Nanobody variants against a DUF1841 family protein

The target is a DUF1841 family protein from Pseudomonadaceae: MQEHDERDEDEGFAEAALIQAIENQLESGDPATAQAVYNKLTLVGHEREDTLRLMALVLAWEIRQMMREQRPFDRERYEQALRALPELPEDDDKSDLAEMPDQ

The starting nanobody is: QVQLVESGGGMVQPGGSLRLSCAASGFTSEYYRMSWVRRAPGKGPEWVSTIREIVPKISYAESVEGRFTISRDNAKNTLYLQMNSLKPEDTALYYCAKRDLFSLRPGRIYWGQGTQVTVSS

Modelled complex:
């Protein structure tokens, strides 16, 4: 049986998995930083859904750095990036140019 | 299904203005990093501007800063590029792009088909 290969489904699946990972961190209390950051953001008025998505974006960022550097998941770096929320870590916006359609 | 439809291009004289639109469907644009990228005839692609997801932070290429303004209307799920003080060097095919920052694989990008901007006297 062939799996469905639409980009919309793949994108939604990755996002849902990352949000579930954040929810697991909150439920387990590990890292404690996750709950502290979640509480801070919701206290200042960010909705739960937005807060989870911000935290998931930080998680995705650290996983991409781990893969790019071929090093283990860096917990300290991840937690520092969480503490900086709602400011998101920097990424290279110009990398998109290599994938631009030819005209 | 993800779709990006650019519009608002056309011909204008130097010093003129245009507003480009990128109507997004199949996703909520507020949650994604969105960019404008242009390709002039016979040249490689040039990044123009980016608006970041959720807590928006805006950046511009030096060549357009002060003249172009990126914005997003979340209610209409539409990205805009207001282009003022246009120069012949701004002539290009302008693309809207969505970067999937939830992807664990680099370079997952969706592109529109582009809208032509021509600045000449």
């Amino acid at each position: 049986m062939q799996e469905h290969d639409e980009r919309d489904e793949d994108e939604g699946f990755a996002e849902a998995a990352l949000i579930q990972a954040i929810e697991n961190q909150l439920e387990s209390g590990d890292p404690a930083t996750a709950q502290a950051v979640y509480n801070k953001l919701t206290l200042v008025g960010h909705e739960r859904e937005d807060t989870l998505r911000l935290m998931a974006l930080v998680l995705a960022w650290e996983i991409r750095q781990m893969m790019r550097e071929q090093r283990p998941f860096d917990r300290e770096r991840y937690e520092q990036a969480l503490r900086a929320l709602p400011e998101l870590p920097e990424d290279d916006d110009k990398s998109d140019l290599a994938e631009m359609p030819d005209q | 299904q993800v779709q990006l439809v650019e519009s608002g291009g056309g011909m204008v004289q130097p010093g003129g203005s245009l507003r480009l639109s990128c109507a997004a469907s199949g996703f909520t644009s507020e949650y994604y990093r969105m960019s404008w990228v242009r390709r002039a005839p016979g040249k490689g692609p040039e990044w123009v501007s980016t608006i970041r997801e959720i807590v928006p932070k805006i950046s511009y290429a030096e060549s357009v800063e002060g003249r172009f303004t990126i914005s997003r209307d979340n209610a209409k799920n539409t990205l805009y590029l207001q282009m003022n003080s246009l120069k012949p060097e701004d002539t290009a095919l302008y693309y809207c792009a969505k970067r999937d920052l939830f992807s664990l694989r680099p370079g997952r990008i969706y592109w529109g088909q582009g809208t032509q901007v021509t600045v000449s006297s």

The site spans several target helices and adjoining loops. The binder's CDR3 lies against target L18, A56, L57, A60 and I63, with R64 nearby. CDR2 reaches the target loop around L88, and the framework meets the acidic tail at L97 and M100. Numbering is sequential along each chain, without an antibody scheme. All structures and binding outcomes here are computed predictions, with no affinity measurements behind them. Each variant changes the binder and is compared with the baseline, the best design up to that point.

V55F/S103W/L104M/I109Y is predicted to diminish binding. In the baseline, binder V55 rests on target P86, the S103 backbone hydrogen-bonds to target R64, L104 covers target L18, A60 and I63, and I109 meets target D96 and E99. The bulkier replacements may crowd these surfaces, but the variant has no reliable model to check.

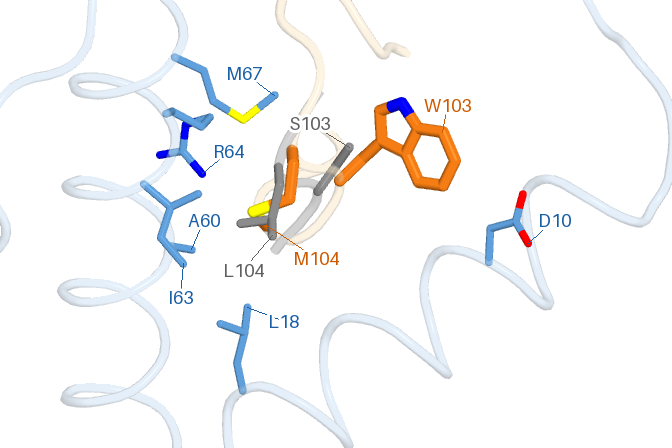
L104M and S103W near target L18, A60, I63 and R64, with old side chains gray, new ones orange and target residues blue. Dashes in these pictures mark polar contacts in a single prediction; the text follows the consensus of the predictions, so the two can differ.

D100N/R108W leaves predicted binding about the same and is not kept. It removes like-charge pairings of binder D100 with target E11 and binder R108 with target R7. The asparagine still touches E11, and the tryptophan lies along target E6, R7 and D10. These seemingly better contacts do not explain the lack of gain.

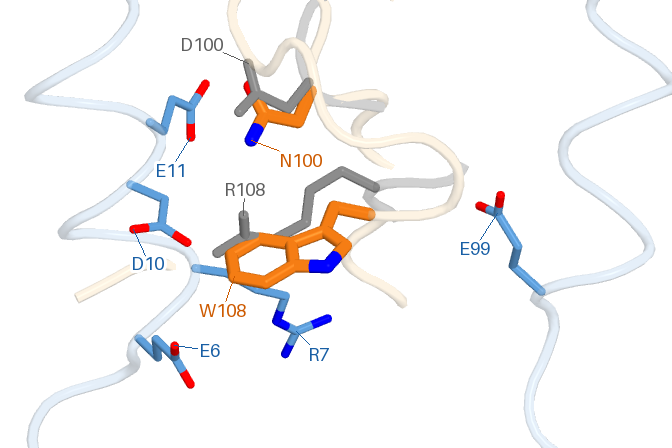
R108W and D100N beside target E6, R7, D10 and E11.

With L104T/R108Q, predicted binding is essentially unchanged, and the baseline stands. The smaller threonine keeps target A60 and I63 but no longer reaches L18, while the glutamine makes no lasting contact. This hydrophobic patch appears to tolerate a shorter side chain.

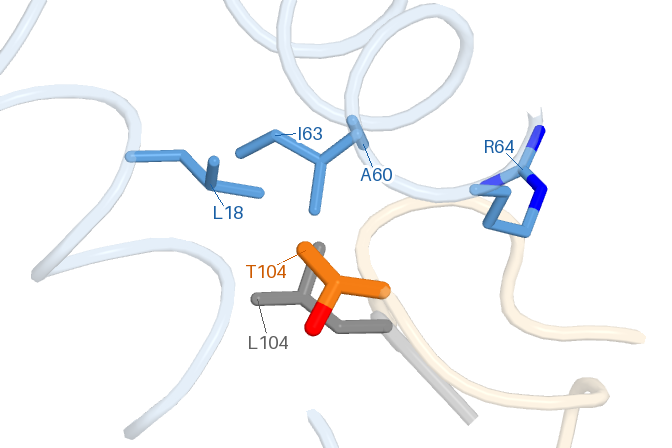
L104T against target L18, A60, I63 and R64.

Predicted binding is weaker for I54H/V55W/R99E/R108K. Binder R99 had formed a salt bridge with target D96 and hydrogen bonds to S95 and the D92 backbone, so glutamate there plausibly meets repulsion. Binder I54 and V55, which touched target L54 and P86, change too, and without a dependable structure the cause stays open.

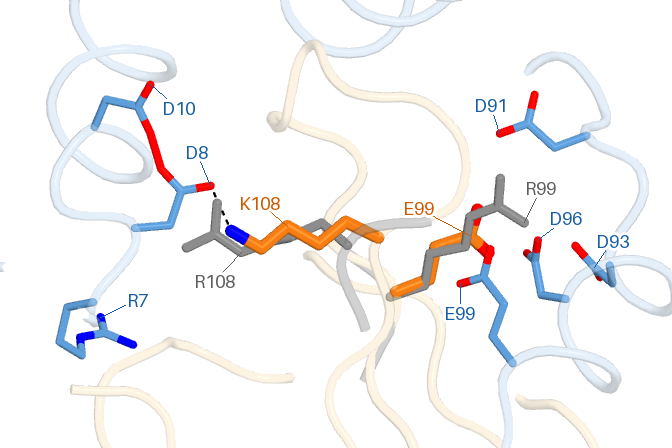
R99E and R108K among target R7, D91, D93 and D96.

R108S alone has no appreciable effect on predicted binding and is set aside. Serine ends the like-charge approach to target R7 and makes no stable contact itself. Although binder R105 gains a salt bridge to target D10, removing this arginine seems insufficient by itself.

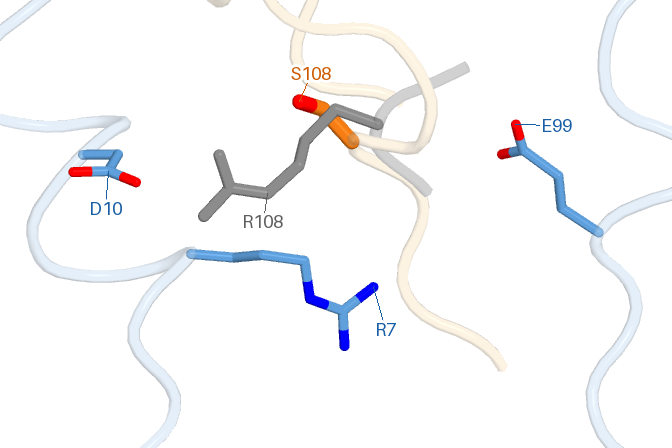
R108S near target R7, D10 and E99.

I109F is predicted to boost binding and becomes the baseline. Isoleucine touched target D96 and E99, whereas phenylalanine touches only D96. Binder W47 gains contact with target D93, and binder W111 loses its hold on target E99. The ring may seat the target's tail differently, though the contacts offer no clear explanation.

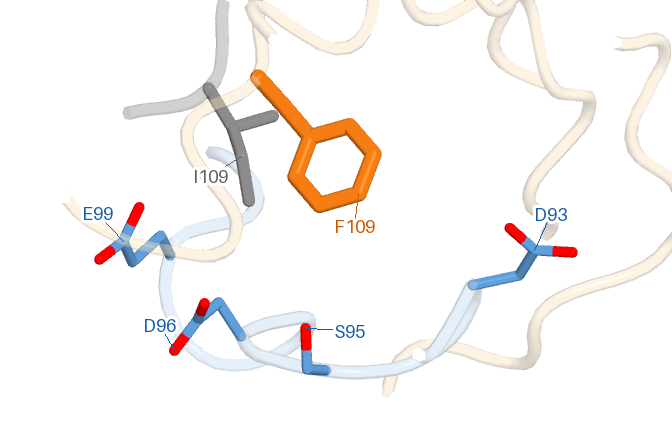
I109F beside target D93, S95, D96 and E99.

For E53R/I54M/D100N/S103P, predicted binding is much weaker, and no trustworthy complex emerges. Binder E53 had touched target L57 and L88, and I54 had touched target L54. Proline could distort the binder backbone where S103 bonded to target R64, and the charge reversal could also cost, but neither is tested alone.

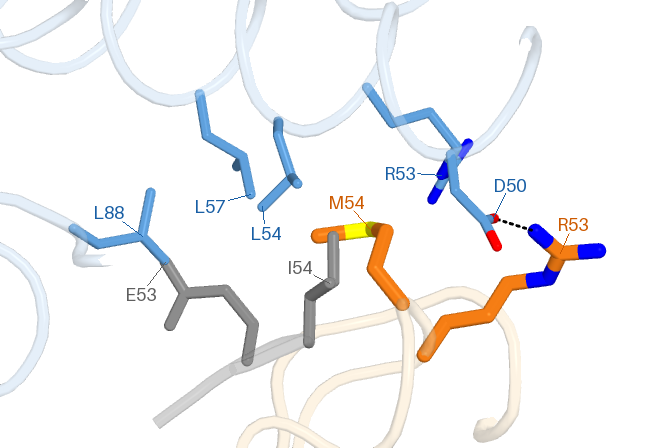
I54M and E53R near target R53, L54, L57 and L88.

S59A/R99Y is predicted to diminish binding sharply. In the baseline, binder S59 hydrogen-bonds to target D93 and binder R99 to the backbone of target D92. The variant cannot be placed with confidence, but losing a hydroxyl and a positive charge probably suits this acidic stretch poorly.

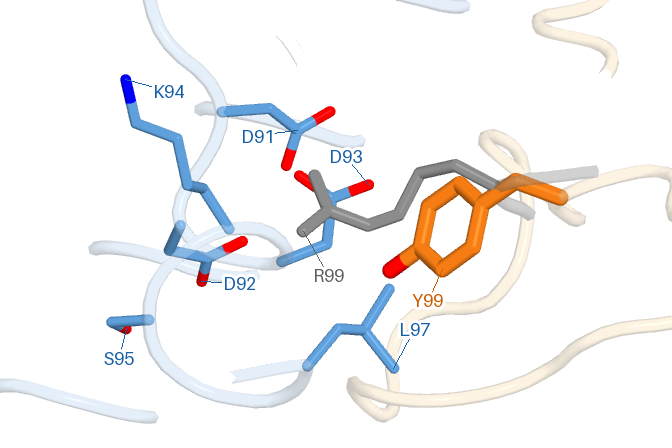
R99Y beside target D91, D92, D93 and S95.

R33T/R108G makes predicted binding much stronger, and both changes are carried forward. Threonine trades the salt bridge to target D93 for a hydrogen bond and close packing, while glycine removes the positive charge near target R7. Binder Y31 now meets target L57, and binder V55 moves from target P86 to L88. Since R108S was neutral, charge removal alone is an unlikely cause; the threonine's fit, the glycine's flexibility or both may be responsible.

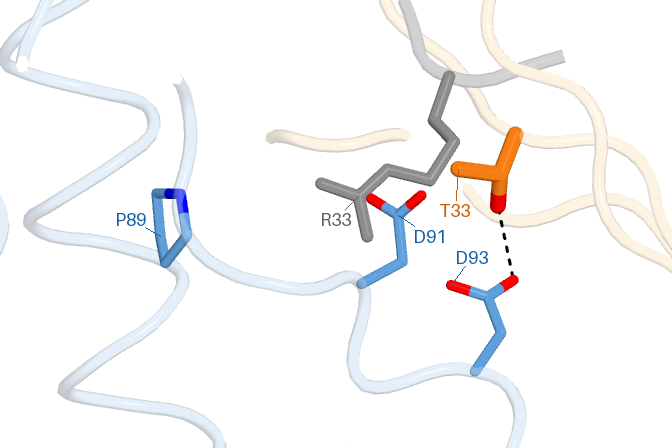
R33T near target P89, D91 and D93.

D100Y/L104T/R105L/F109I is predicted to boost binding and becomes the new baseline. Tyrosine lies against target E11 without aspartate's like charge and adds a hydrogen bond to E15. Leucine packs against target M67, a fitting nonpolar partner, where arginine only grazed R64. Binder T104 retains target L18, A60 and I63, while the restored I109 keeps only target D96 among phenylalanine's partners. The new contacts are plausible sources of the gain, but the credit belongs to the set.

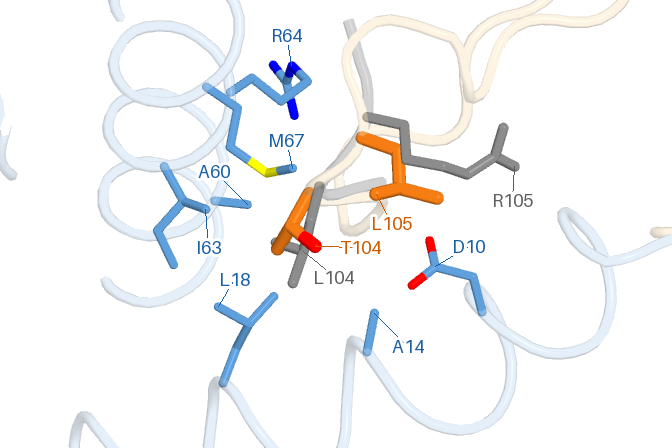
L104T and R105L against target L18, A60, I63, R64 and M67.

Predicted binding is far weaker with R52K/V55P. Binder R52 had lain against target L88 and formed a salt bridge with D91, whereas lysine only brushes target E90. Proline keeps little of valine's contact with L88. Lysine conserves the charge, so arginine's reach and shape may matter, although the proline could account for the loss.

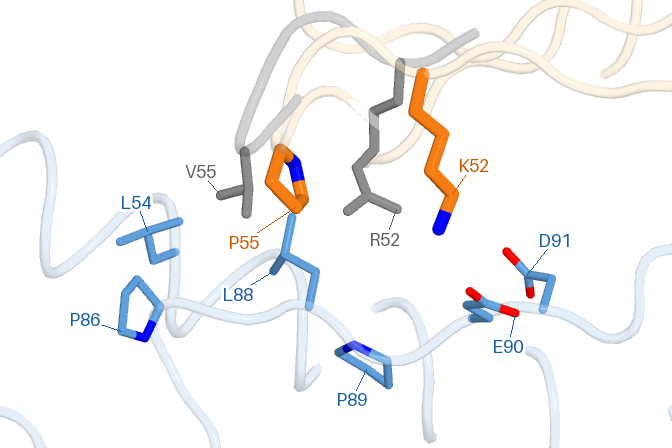
R52K and V55P beside target L88, E90 and D91.

L101F is predicted to diminish binding greatly. The backbone hydrogen bond to target R64 survives and the ring reaches target L57, but binder Y31 and I54 both lose L57. The larger side chain appears to win its contact by displacing its neighbors.

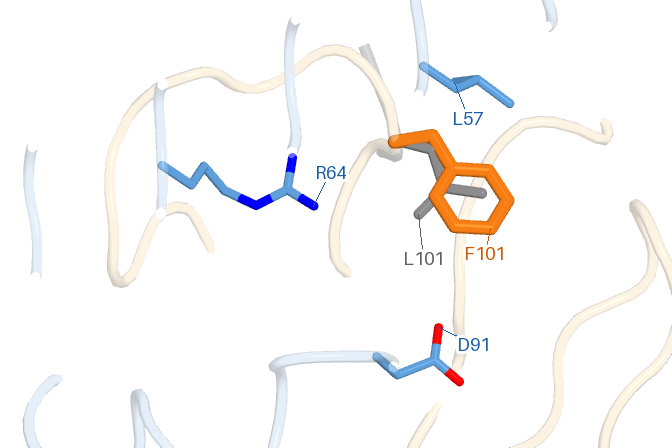
L101F near target L57, R64 and D91.

With I54Y, predicted binding is much weaker. Isoleucine sat on target L57, while tyrosine lies on target L54 and L88 instead. Binder T50 also loses target D93, and binder W47 loses target K94, suggesting that accommodating the ring disturbs the grip on the tail.

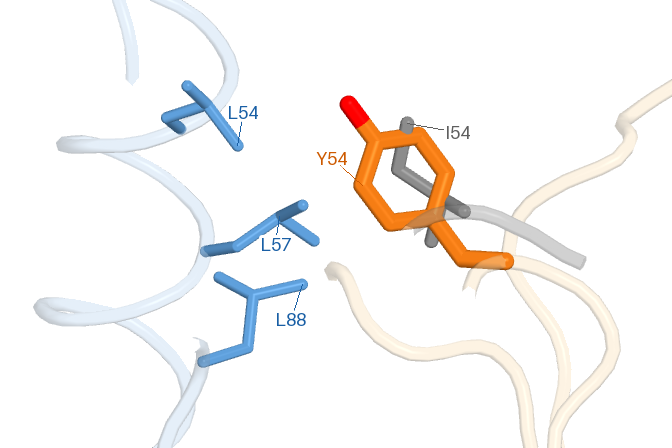
I54Y among target L54, L57 and L88.

V55P on its own is predicted to diminish binding steeply. Proline touches target L88 as valine did, yet binder W47 and T50 lose contacts with target D93 as binder T33 gains them. Its rigid backbone may reshape CDR2. A large loss thus does not require R52K, whose own effect remains unknown.

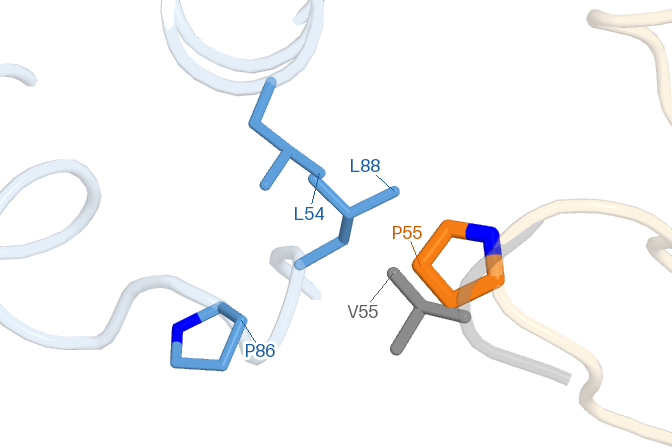
V55P near target L54, P86 and L88.

Y31I gives weaker predicted binding. Tyrosine lay across target R53 and L57, whereas isoleucine only skims target E15 and R53. A broad ring probably covers these side chains better than a short branched one, and a new salt bridge from binder E30 to target R53 does not make up the difference.

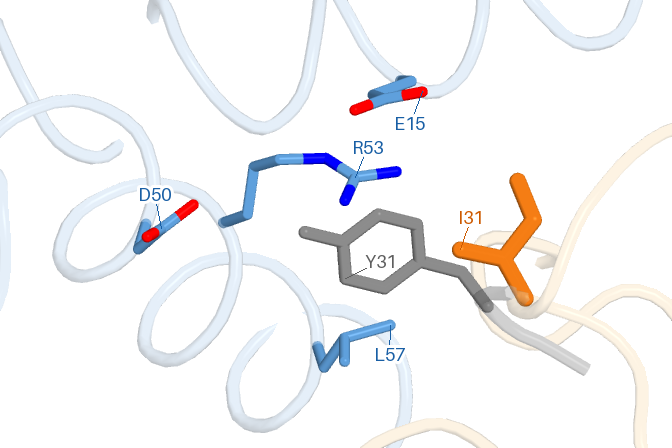
Y31I beside target E15, R53 and L57.

For R52Y/Y100T/F102V/G107N, predicted binding is far weaker, and the nanobody shifts on the target. Binder F102 had nestled among target E15, L18, R53, A56 and L57, but valine reaches only A14 and E15. Binder Y52 lacks the salt bridge to target D91, T100 hydrogen-bonds to target E11 rather than E15, and the N107 backbone bonds to target R7. Losing the phenylalanine's packing is a likely contributor, though it is not isolated.

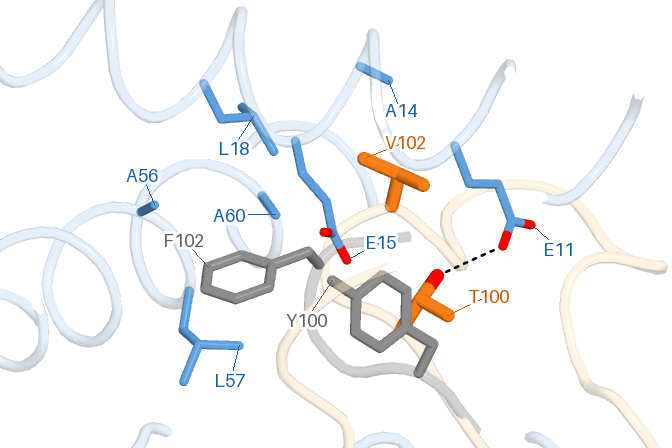
F102V and Y100T among target E11, A14, E15, L18 and L57.

L101A is predicted to diminish binding severely. Alanine makes only glancing contact with target L57 and R64, and the backbone hydrogen bond to R64 disappears. Binder Y31 also loses target L57, and binder R52 loses target D91. Together with L101F, this suggests that leucine's size supports the surrounding loops without crowding them.

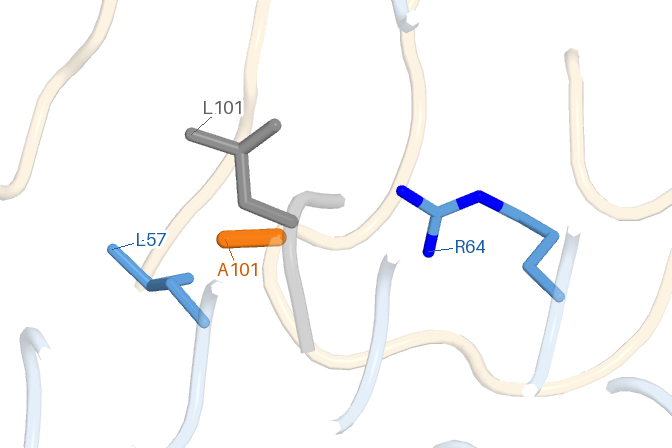
L101A near target L57 and R64.

Predicted binding is weaker for F27D/Y31R/L105D/Y110W. Binder R31 gains a salt bridge to target E15 but sits near the like charge of target R53 and gives up L57. Binder D105 loses target M67, W110 exchanges hydrogen bonds to target D8 and E11 for contact with R7, and D27 has no steady partner. Placing charges where side chains had packed may explain part of the loss.

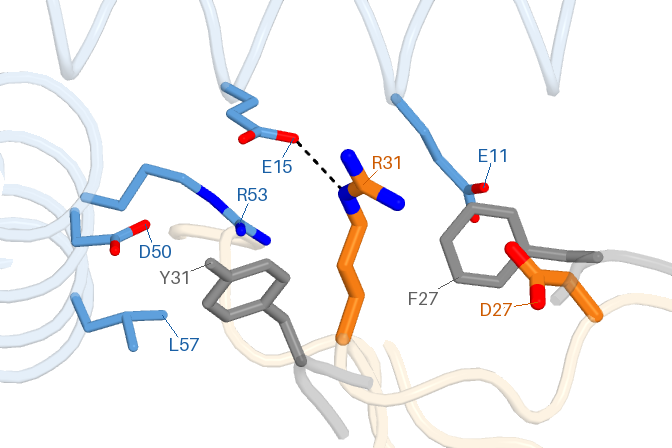
Y31R and F27D near target E11, E15, R53 and L57.

The best design overall carries R33T/D100Y/L104T/R105L/R108G, with position 109 back at isoleucine. Its predicted binding is much stronger than that of the start, and its interface is modelled with confidence.

Its sequence is: QVQLVESGGGMVQPGGSLRLSCAASGFTSEYYTMSWVRRAPGKGPEWVSTIREIVPKISYAESVEGRFTISRDNAKNTLYLQMNSLKPEDTALYYCAKRYLFSTLPGGIYWGQGTQVTVSS

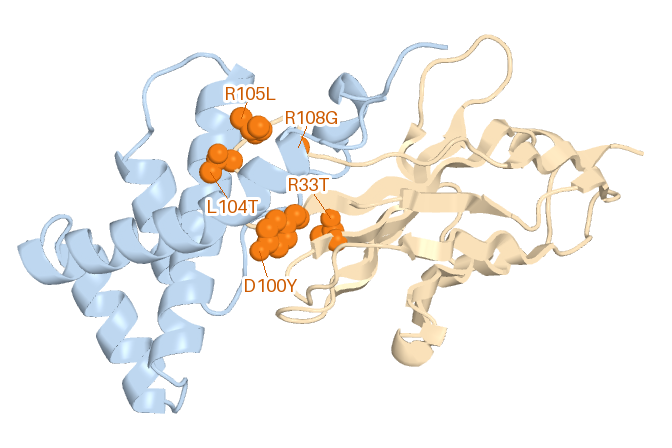
The whole final complex, with the target pale blue, the binder pale orange and side chains that differ from the start as orange spheres.

The predictions favor a binder whose CDR3 presents uncharged side chains to the target helices: aromatic F102 among target L18, A56 and L57, Y100 at target E11 and E15, and nonpolar L105 on target M67. Binder position 101 prefers leucine, and its backbone and that of S103 hold target R64. Position 104 accepts leucine or threonine. Around this core, the binder's aromatic Y31 and compact I54 cover target L57, while V55 and R52 meet target L88.

Along the acidic tail, the favored pairings are binder R52 with target D91, binder R99 with target D96, and hydrogen bonds from binder W47 and T50 to target D93. Framework V37, P45, Y95 and W111 supply a hydrophobic surface around target M100, and binder T33 and G108 are favored as a pair. The predictions argue against proline at binder position 55, tyrosine at 54, isoleucine at 31, and a larger or much smaller residue at 101. Less certainly, because the changes came in combination, they also disfavor replacing binder R52, R99 or F102.